# Shaping a nanobody against a Zn-ribbon OB-fold protein

The target is a Zn-ribbon domain-containing OB-fold protein from Alphaproteobacteria.

Target sequence: MSKPVPVPTTDTAHYWQACDGEELLYQRCGDCGHVQFYPRRSCVSCHGANMTWLPSARRGVIHSFTIVHRPPTPSFDDDAPYVVALIDLDEGYRMMMNVVGDDRASSAIGRRVRVVFEERAPGRKVPQAMLEAAP

Starting nanobody, numbered sequentially rather than by an antibody scheme: QVQLVETGGGLVQAGGSLRLSCAASGNFLIIFEHGWFRQAPGKQRELVAAIDLLGETEYADSVKGRFTISRDNTKGSVYLQMNSLKPEDTAVYYCAALVFGIDGEFYEYWGRGTQVTVSS

Here is the predicted structure of the unmutated complex.
Amino acid sequence: MSKPVPVPTTDTAHYWQACDGEELLYQRCGDCGHVQFYPRRSCVSCHGANMTWLPSARRGVIHSFTIVHRPPTPSFDDDAPYVVALIDLDEGYRMMMNVVGDDRASSAIGRRVRVVFEERAPGRKVPQAMLEAAP
Amino acid sequence: QVQLVETGGGLVQAGGSLRLSCAASGNFLIIFEHGWFRQAPGKQRELVAAIDLLGETEYADSVKGRFTISRDNTKGSVYLQMNSLKPEDTAVYYCAALVFGIDGEFYEYWGRGTQVTVSS
């Protein structure tokens, strides 16, 4: 079964276009400095419109995770058991991502991850987390 | 799909209080964050308050100390307690949910909105 392909909206189009070039973007408010993940036209804290898109260093830590044994859709049956994690990105925002790679079962709170990209269709990529090598 | 239904709006005098409720129903996806947004006539929609799946909250500066977002995990409901209301709080209030898919996709769902009118 084919896995879903992202469908951009007006607010998310720039984010997904950057993912296609293997860049993870986030937003910072130029008025108050607030950092936010979900793309918006204005700052969620101060409502200012001076939003700046910035590239993430694509590094973070696992805040929490769970192992999924029964995927909610058949398109992920072959990936089970897979890992879903809340990731605290080093820039100060939080995202949910799958942890991929042969060592994904070694996921643990506080483990460092890097963001990689997986192609879902020609020219369309989605971010995934991968454990960094243990020290 | 997630469906969101707001209740609790109405007309109130300045200094009064209202409690908005948002009932969420639907799918098997993970709701990462619930939010309350508002839109006054001729203005852009703006976030008022948010609560994430860990219970961490965020508020717009204009409502800090007056509004409180909370969640009842048993009922799947999210609430906005609005105290010390001002005429500037007059707006249509929308419940929203940011839902993560299995693979890093995310979707935003919106309720129909409920009118809050604060008279001076």
């Amino acid at each position: 079964m084919s896995k879903p392909v992202p469908v951009p909206t007006t607010d998310t189009a720039h984010y997904w276009q950057a993912c296609d070039g293997e860049e993870l973007l986030y937003q910072r408010c130029g008025d108050c400095g607030h950092v936010q993940f979900y793309p918006r036209r204005s700052c969620v804290s101060c409502h200012g419109a001076n939003m700046t898109w910035l590239p993430s260093a694509r590094r973070g830590v696992i805040h929490s995770f769970t192992i999924v044994h029964r995927p909610p859709t058949p398109s992920f049956d072959d990936d089970a058991p897979y890992v879903v994690a809340l990731i605290d990105l080093d820039e100060g925002y939080r995202m949910m991502m799958n942890v991929v790679g042969d060592d994904r079962a070694s996921s643990a709170i506080g483990r460092r991850v890097r963001v990689v990209f997986e192609e879902r269709a020609p020219g369309r990529k989605v971010p995934q987390a991968m454990l960094e090598a243990a020290p | 799909q997630v469906q969101l239904v707001e209740t609790g709006g109405g007309l109130v005098q300045a200094g009064g209080s209202l409690r908005l409720s948002c009932a969420a129903s639907g799918n098997f996806l993970i709701i990462f964050e619930h939010g309350w947004f508002r839109q006054a006539p001729g203005k852009q929609r703006e976030l008022v308050a948010a609560i994430d799946l860990l219970g961490e909250t965020e508020y717009a500066d204009s409502v800090k100390g007056r509004f409180t977002i909370s969640r009842d995990n048993t009922k799947g409901s999210v609430y906005l307690q609005m105290n010390s209301l001002k005429p500037e709080d007059t707006a249509v209030y929308y419940c929203a949910a940011l839902v993560f898919g299995i693979d890093g996709e995310f979707y935003e769902y919106w309720g129909r909105g409920t009118q809050v009118t604060v008279s001076s």

All structures and binding effects described here are predicted by computation, not measured at the bench.

## CDR3 and CDR2 on the target's strands and loops

What happens with F100L, in the binder's CDR3? Computed binding goes down. Phe100 rests against the target's Phe37 and Met96, while the leucine candidate has no reliably predicted binding mode. Leucine is still hydrophobic, so the ring's size and flat face may be what counts.

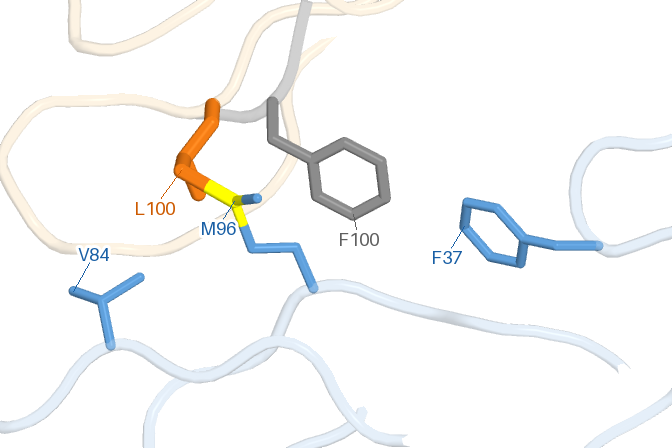
F100L beside target Phe37, Val84 and Met96, with the old side chain gray, the new one orange and target residues blue. The close-ups each come from a single predicted structure, whose polar contacts are dashed; the description keeps to bonds found in a majority of the models.

How about the reverse swap nearby, L98F? The calculation disfavors it. Leu98 lies against target Tyr38, and with phenylalanine the nanobody cannot be placed with confidence. There may be too little room for a rigid ring.

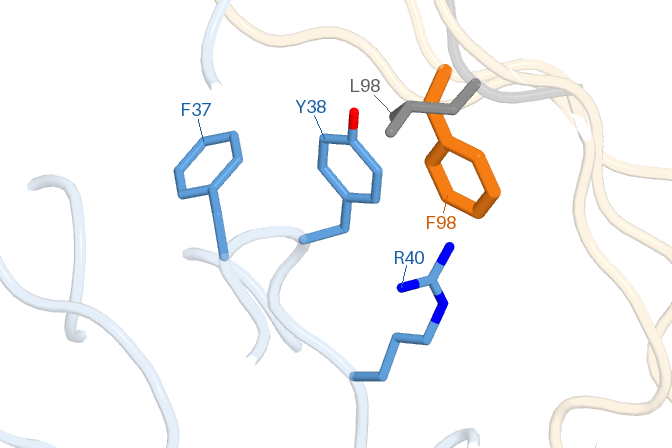
L98F with target Phe37, Tyr38 and Arg40.

What does L54K do in CDR2? It is expected to reduce affinity. Leu54 covers the target's His63 and Leu86, and the lysine candidate yields no dependable complex. A charged group is probably a poor substitute for that nonpolar contact.

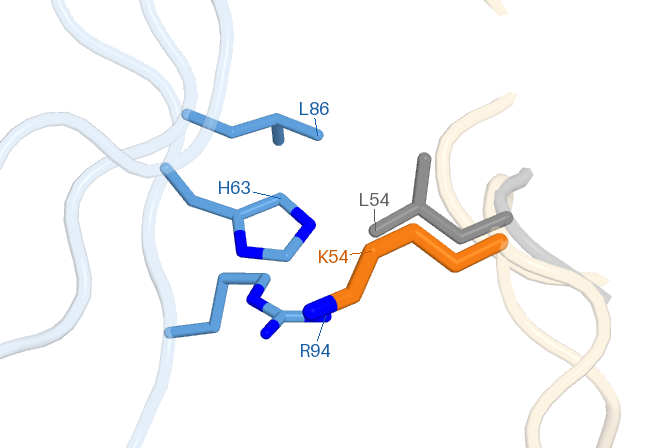
L54K, laid onto the parent's pose, near target His63, Leu86 and Arg94.

And L54N, combined with F28W and I30L in CDR1? Computed binding falls, so the starting design remains the parent. There, Phe28 has no consistent partner and Ile30 touches target Met96. The candidate's placement is uncertain and no mutation can be singled out, though asparagine, like lysine, makes position 54 polar.

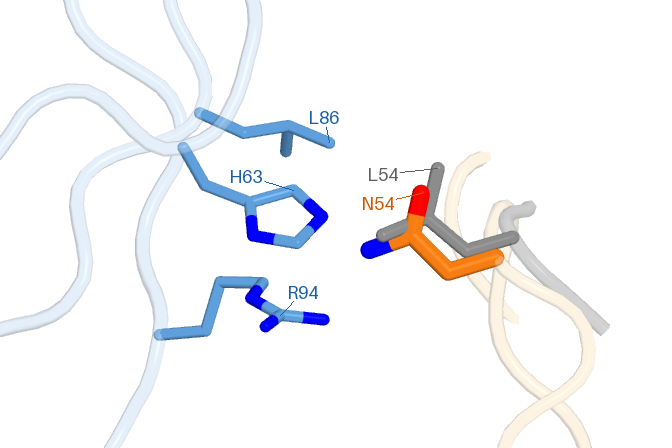
L54N, laid onto the parent's pose, near target His63, Leu86 and Arg94.

## CDR3 near the target's N-terminus

How does E105L fare in CDR3? The calculation favors it, and it becomes the parent. Glu105 touches only Pro6 of the target, whereas leucine nestles among Pro4, Val5, Pro6, Trp16 and Val126. These nonpolar residues likely suit a hydrocarbon side chain better than a carboxylate. The gain comes even though binder Asp103 trades its salt bridge with target Arg120 for a backbone hydrogen bond.

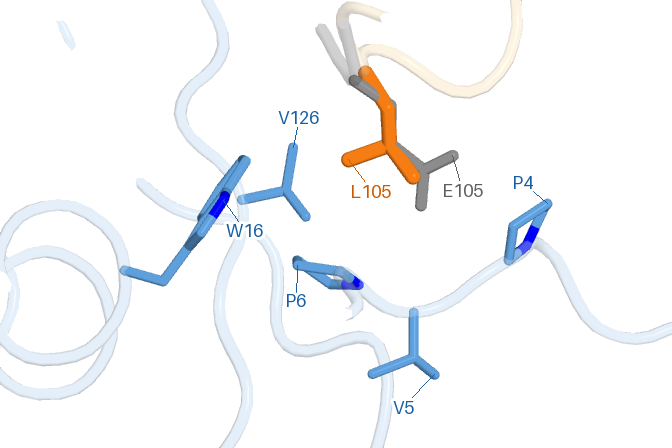
E105L among target Pro4, Val5, Pro6, Trp16 and Val126.

What of Y59F, L98F and D103E together? They are expected to reduce affinity sharply, and no trustworthy complex emerges. In the parent, Tyr59 only grazes target Ser45, Leu98 meets Tyr38, and Asp103 lies against Pro4 and Phe76 while bonding to Arg120. L98F, already disfavored alone, is a suspect, but the other mutations may add to the loss.

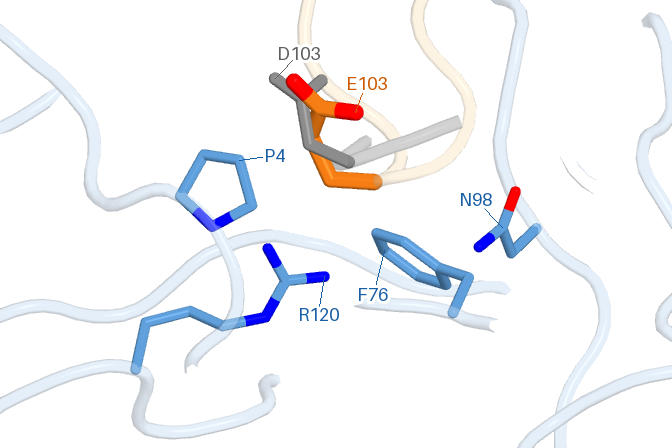
D103E with target Pro4, Phe76, Asn98 and Arg120.

## CDR1 and the CDR3 tip

Next, what do F32W, E56D and I102V do? Computed binding drops, and the nanobody sits differently. Trp32 gives up phenylalanine's contacts with target Leu86, Met95 and Met96, and the shorter Asp56 loses the salt bridge to Arg94. Val102 keeps target Pro72 and Phe76, but its backbone hydrogen bond moves from Asn98 to Tyr82. With the pose shifted, these losses could be causes or consequences.

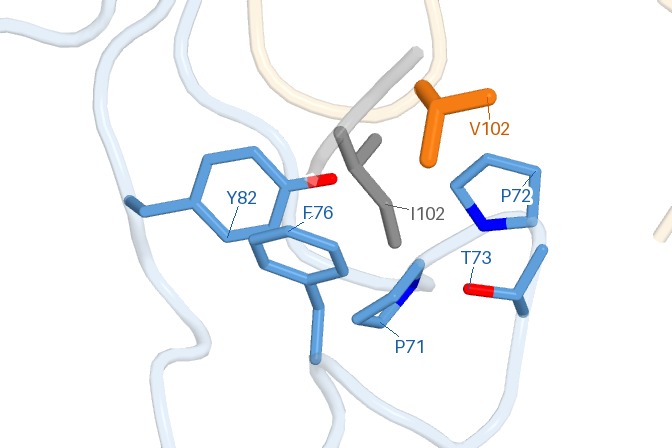
I102V near target Pro71, Pro72, Thr73, Phe76 and Tyr82.

Where does pairing F28Y with F106W lead? The pair is expected to enhance affinity, and both are carried forward. Position 28 has no stable contact before or after. Phe106 touches the target's Phe37, Tyr38 and Met96, while Trp106 touches Phe37, Met95 and Met96, and binder Phe100 now reaches target Asn98. The larger ring may cover this hydrophobic surface better, though its effect is not isolated.

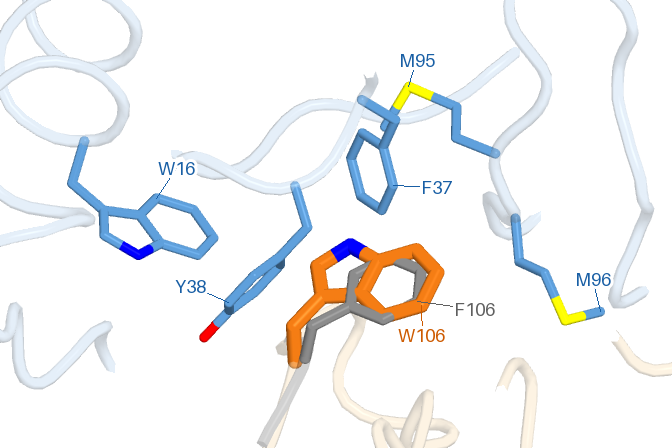
F106W with target Trp16, Phe37, Tyr38, Met95 and Met96.

What comes of L29F, E58D and I102E? The calculation disfavors the set. Phe29 finds target Val68 and Val84, where leucine had no steady partner, and Asp58 meets Val44. Glu102 hydrogen-bonds to target Thr73 but loses isoleucine's contacts with Val68 and Pro71 and its backbone bond to Asn98. The cost of a charge in this largely nonpolar site may outweigh the new contacts.

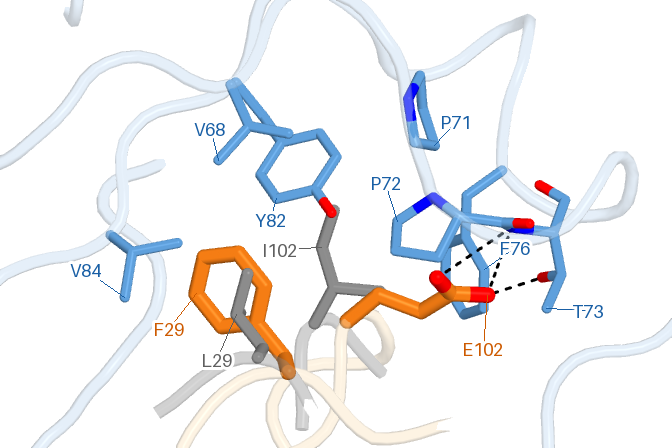
I102E and L29F near target Val68, Pro71, Pro72, Thr73, Phe76, Tyr82 and Val84.

And if the mutations are L29D, F32Y and I102L? Computed binding goes up, making this the parent. Asp29 gains a hydrogen bond to target Thr73. Tyr32 stays on target Leu86 and Met96 but leaves Phe37. Leu102 lets go of target Pro72 and Phe76 while keeping Val68, Pro71, Tyr82 and the backbone bond to Asn98. Plausibly, Thr73 is better served from position 29, leaving 102 hydrophobic, although the three mutations share the credit.

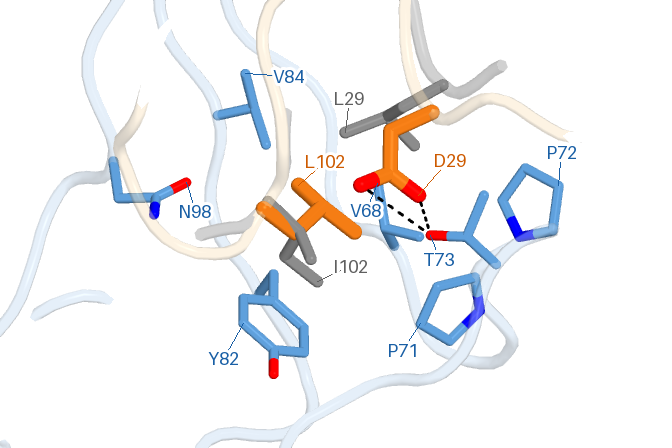
I102L and L29D with target Val68, Pro71, Pro72, Thr73, Tyr82, Val84 and Asn98.

## The middle of CDR3, with CDR2

What does D103S do by itself? Computed binding goes down steeply. Asp103 lies against target Pro4 and Phe76, with a backbone hydrogen bond to Arg120. Ser103 instead touches Asn98 and bonds to Gln128, and the whole pose changes. In this parent, aspartate may help hold the loop in place.

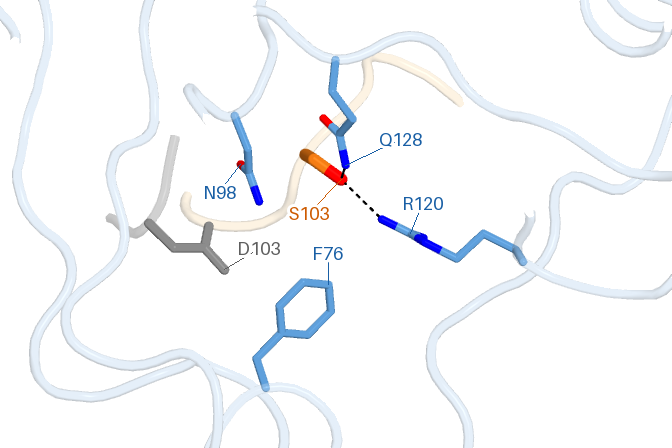
D103S, with the parent laid onto the new pose, near target Phe76, Asn98, Arg120 and Gln128.

How do Y59L and F100V fare? They are strongly disfavored by the calculation, leaving no credible binding mode. Tyr59 has no regular contact in the parent, but Phe100 spans the target's Val84, Met96, Met97 and Asn98. Since leucine at 100 was also disfavored, losing the ring is the likelier cause, though Y59L may contribute.

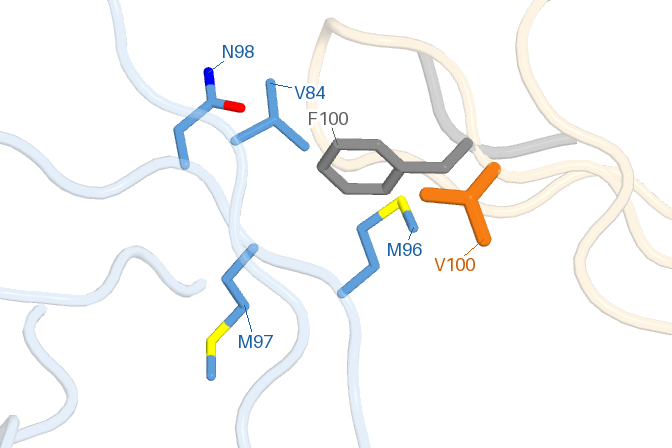
F100V with target Val84, Met96, Met97 and Asn98.

What about L53I with G101Y? This candidate is expected to reduce affinity. Either residue at 53 merely brushes target Leu86 and Met96, and neither residue at 101 holds a contact. Binder Trp106 leaves target Met96 and picks up Thr12, Tyr15 and Trp16. These changes offer no clear explanation for the decline.

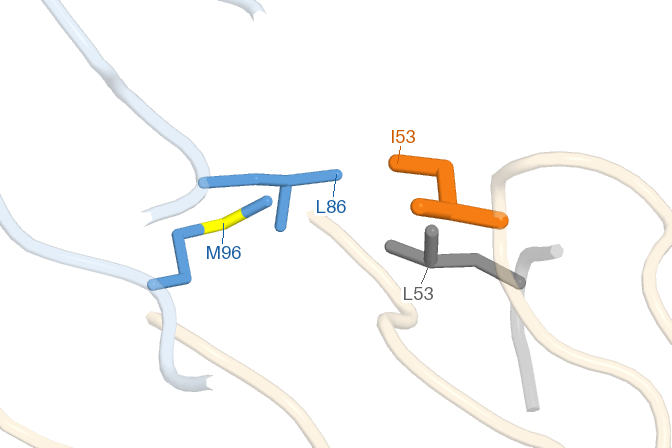
L53I beside target Leu86 and Met96.

What happens when E58K, G101Y and D103S come together? The calculation favors the combination, and all three pass into the parent. Lys58 has no steady partner, where glutamate skimmed target Val44, and Tyr101 only grazes Thr73. This time Ser103 keeps target Pro4 and the backbone bond to Arg120, losing Phe76. Elsewhere, Asp29 gains target Pro72, Leu102 gains Val84, and Trp106 exchanges Met96 for Thr12.

The contacts do not fully explain the result. D103S and G101Y each appeared in disfavored candidates, so their effects seem to depend on the surrounding sequence, perhaps through the loop's shape.

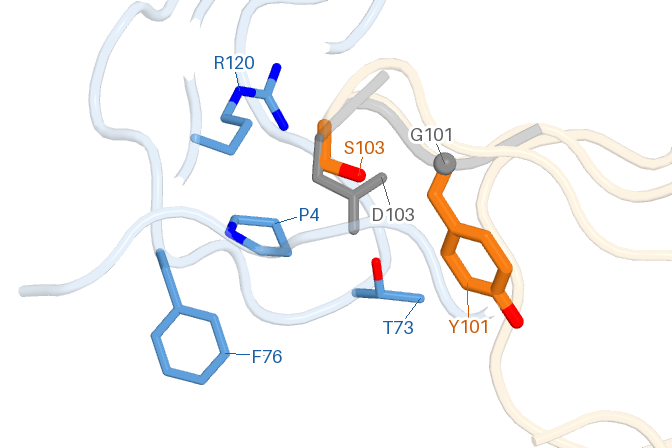
D103S and G101Y near target Pro4, Thr73, Phe76 and Arg120.

## CDR3 around the target's Pro6 and Trp16

How does the trio Y28M, L98I and L105M compare? Computed binding decreases. Ile98 still meets target Tyr38, and Met105 has the same partners as leucine. The clearer change is in CDR1: Met28 lacks tyrosine's light touch on target Pro72 and Thr73, and neighboring Asp29 loses its hydrogen bonds to Thr73. Tyr28 may support that contact indirectly, though the candidate cannot establish this.

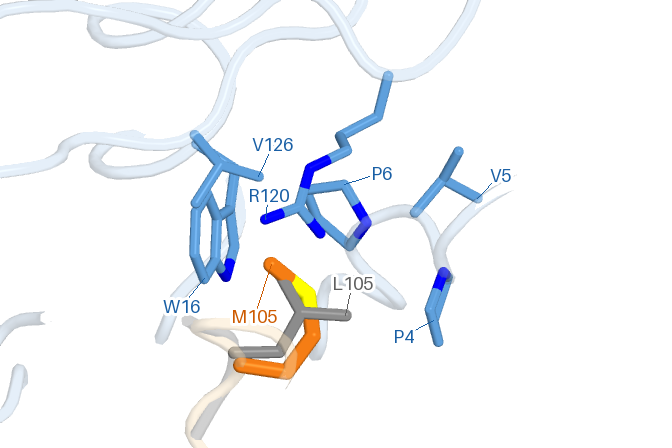
L105M among target Pro4, Val5, Pro6, Trp16, Arg120 and Val126.

What follows from D29L, G104M and W106V? A large loss of affinity is predicted. Leu29 cannot make aspartate's hydrogen bonds to target Thr73. In the parent, Trp106 reaches the target's Thr12, Tyr15, Trp16, Phe37, Tyr38 and Pro39, of which valine keeps only Tyr38. Met104 gains target Pro4, Val5 and Pro6, but Leu102 slips off Val68 and Pro71. Emptying the aromatic site at 106 probably matters, alongside the other changes.

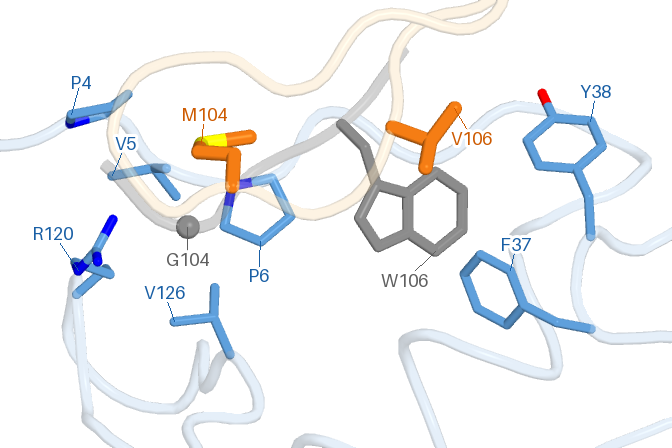
W106V and G104M near target Pro4, Val5, Pro6, Phe37, Tyr38, Arg120 and Val126.

And what does L105W do? It is disfavored by the calculation. Tryptophan retains the target's Pro6 and Trp16 but loses Pro4, Val5 and Val126, while binder Phe100 parts from target Asn98. The double ring seems too bulky to settle where leucine does.

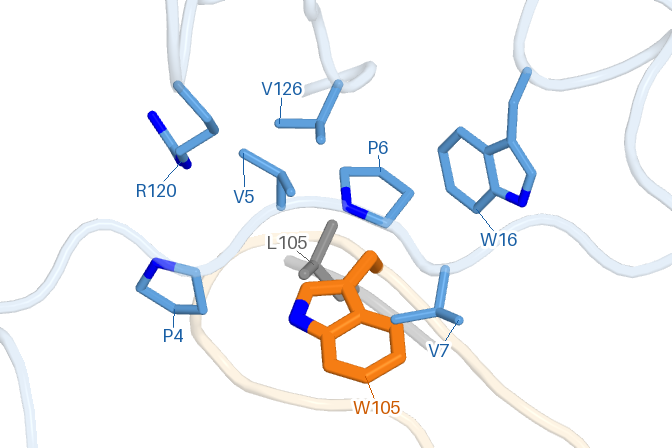
L105W with target Pro4, Val5, Pro6, Val7, Trp16, Arg120 and Val126.

## The interface as a whole

The best design is the candidate that added E58K, G101Y and D103S, and it also carries F28Y, L29D, F32Y, I102L, E105L and F106W. Its computed binding is far better than the start's, and its interface is predicted with confidence.

Final sequence: QVQLVETGGGLVQAGGSLRLSCAASGNYDIIYEHGWFRQAPGKQRELVAAIDLLGETKYADSVKGRFTISRDNTKGSVYLQMNSLKPEDTAVYYCAALVFYLSGLWYEYWGRGTQVTVSS

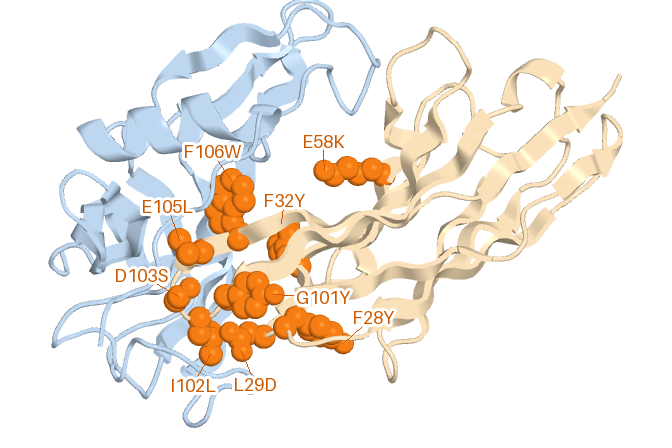
The final complex, with the target pale blue, the binder pale orange and side chains that differ from the start as orange spheres.

The predictions favor a hydrophobic CDR3 with each side chain sized to its site. Phenylalanine suits position 100, over target Met96, and a large aromatic suits 106, by target Trp16, Phe37 and Tyr38. Leucine fits at 98 against target Tyr38, at 102 by Val68, Pro71 and Tyr82, and at 105 against Pro4 to Pro6. The clearest evidence, from single mutations, concerns 98, 100 and 105.

Around this core, the favored design covers the target's Leu86 and Met96 with Ile30, Tyr32 and Leu54. Its polar links run from binder Asp29 to target Thr73, Glu46 to His47, Glu56 to Arg94 and Glu108 to Arg40, with backbone hydrogen bonds at 47, 102 and 103.

The calculations argue against shrinking 100, putting bulky rings at 98 or 105, and placing lysine at 54 or glutamate at 105. Less directly, they discourage a charge at 102 or a small residue at 106. Serine at 103 is favored only in the company of Lys58 and Tyr101, so it is best treated as part of that combination.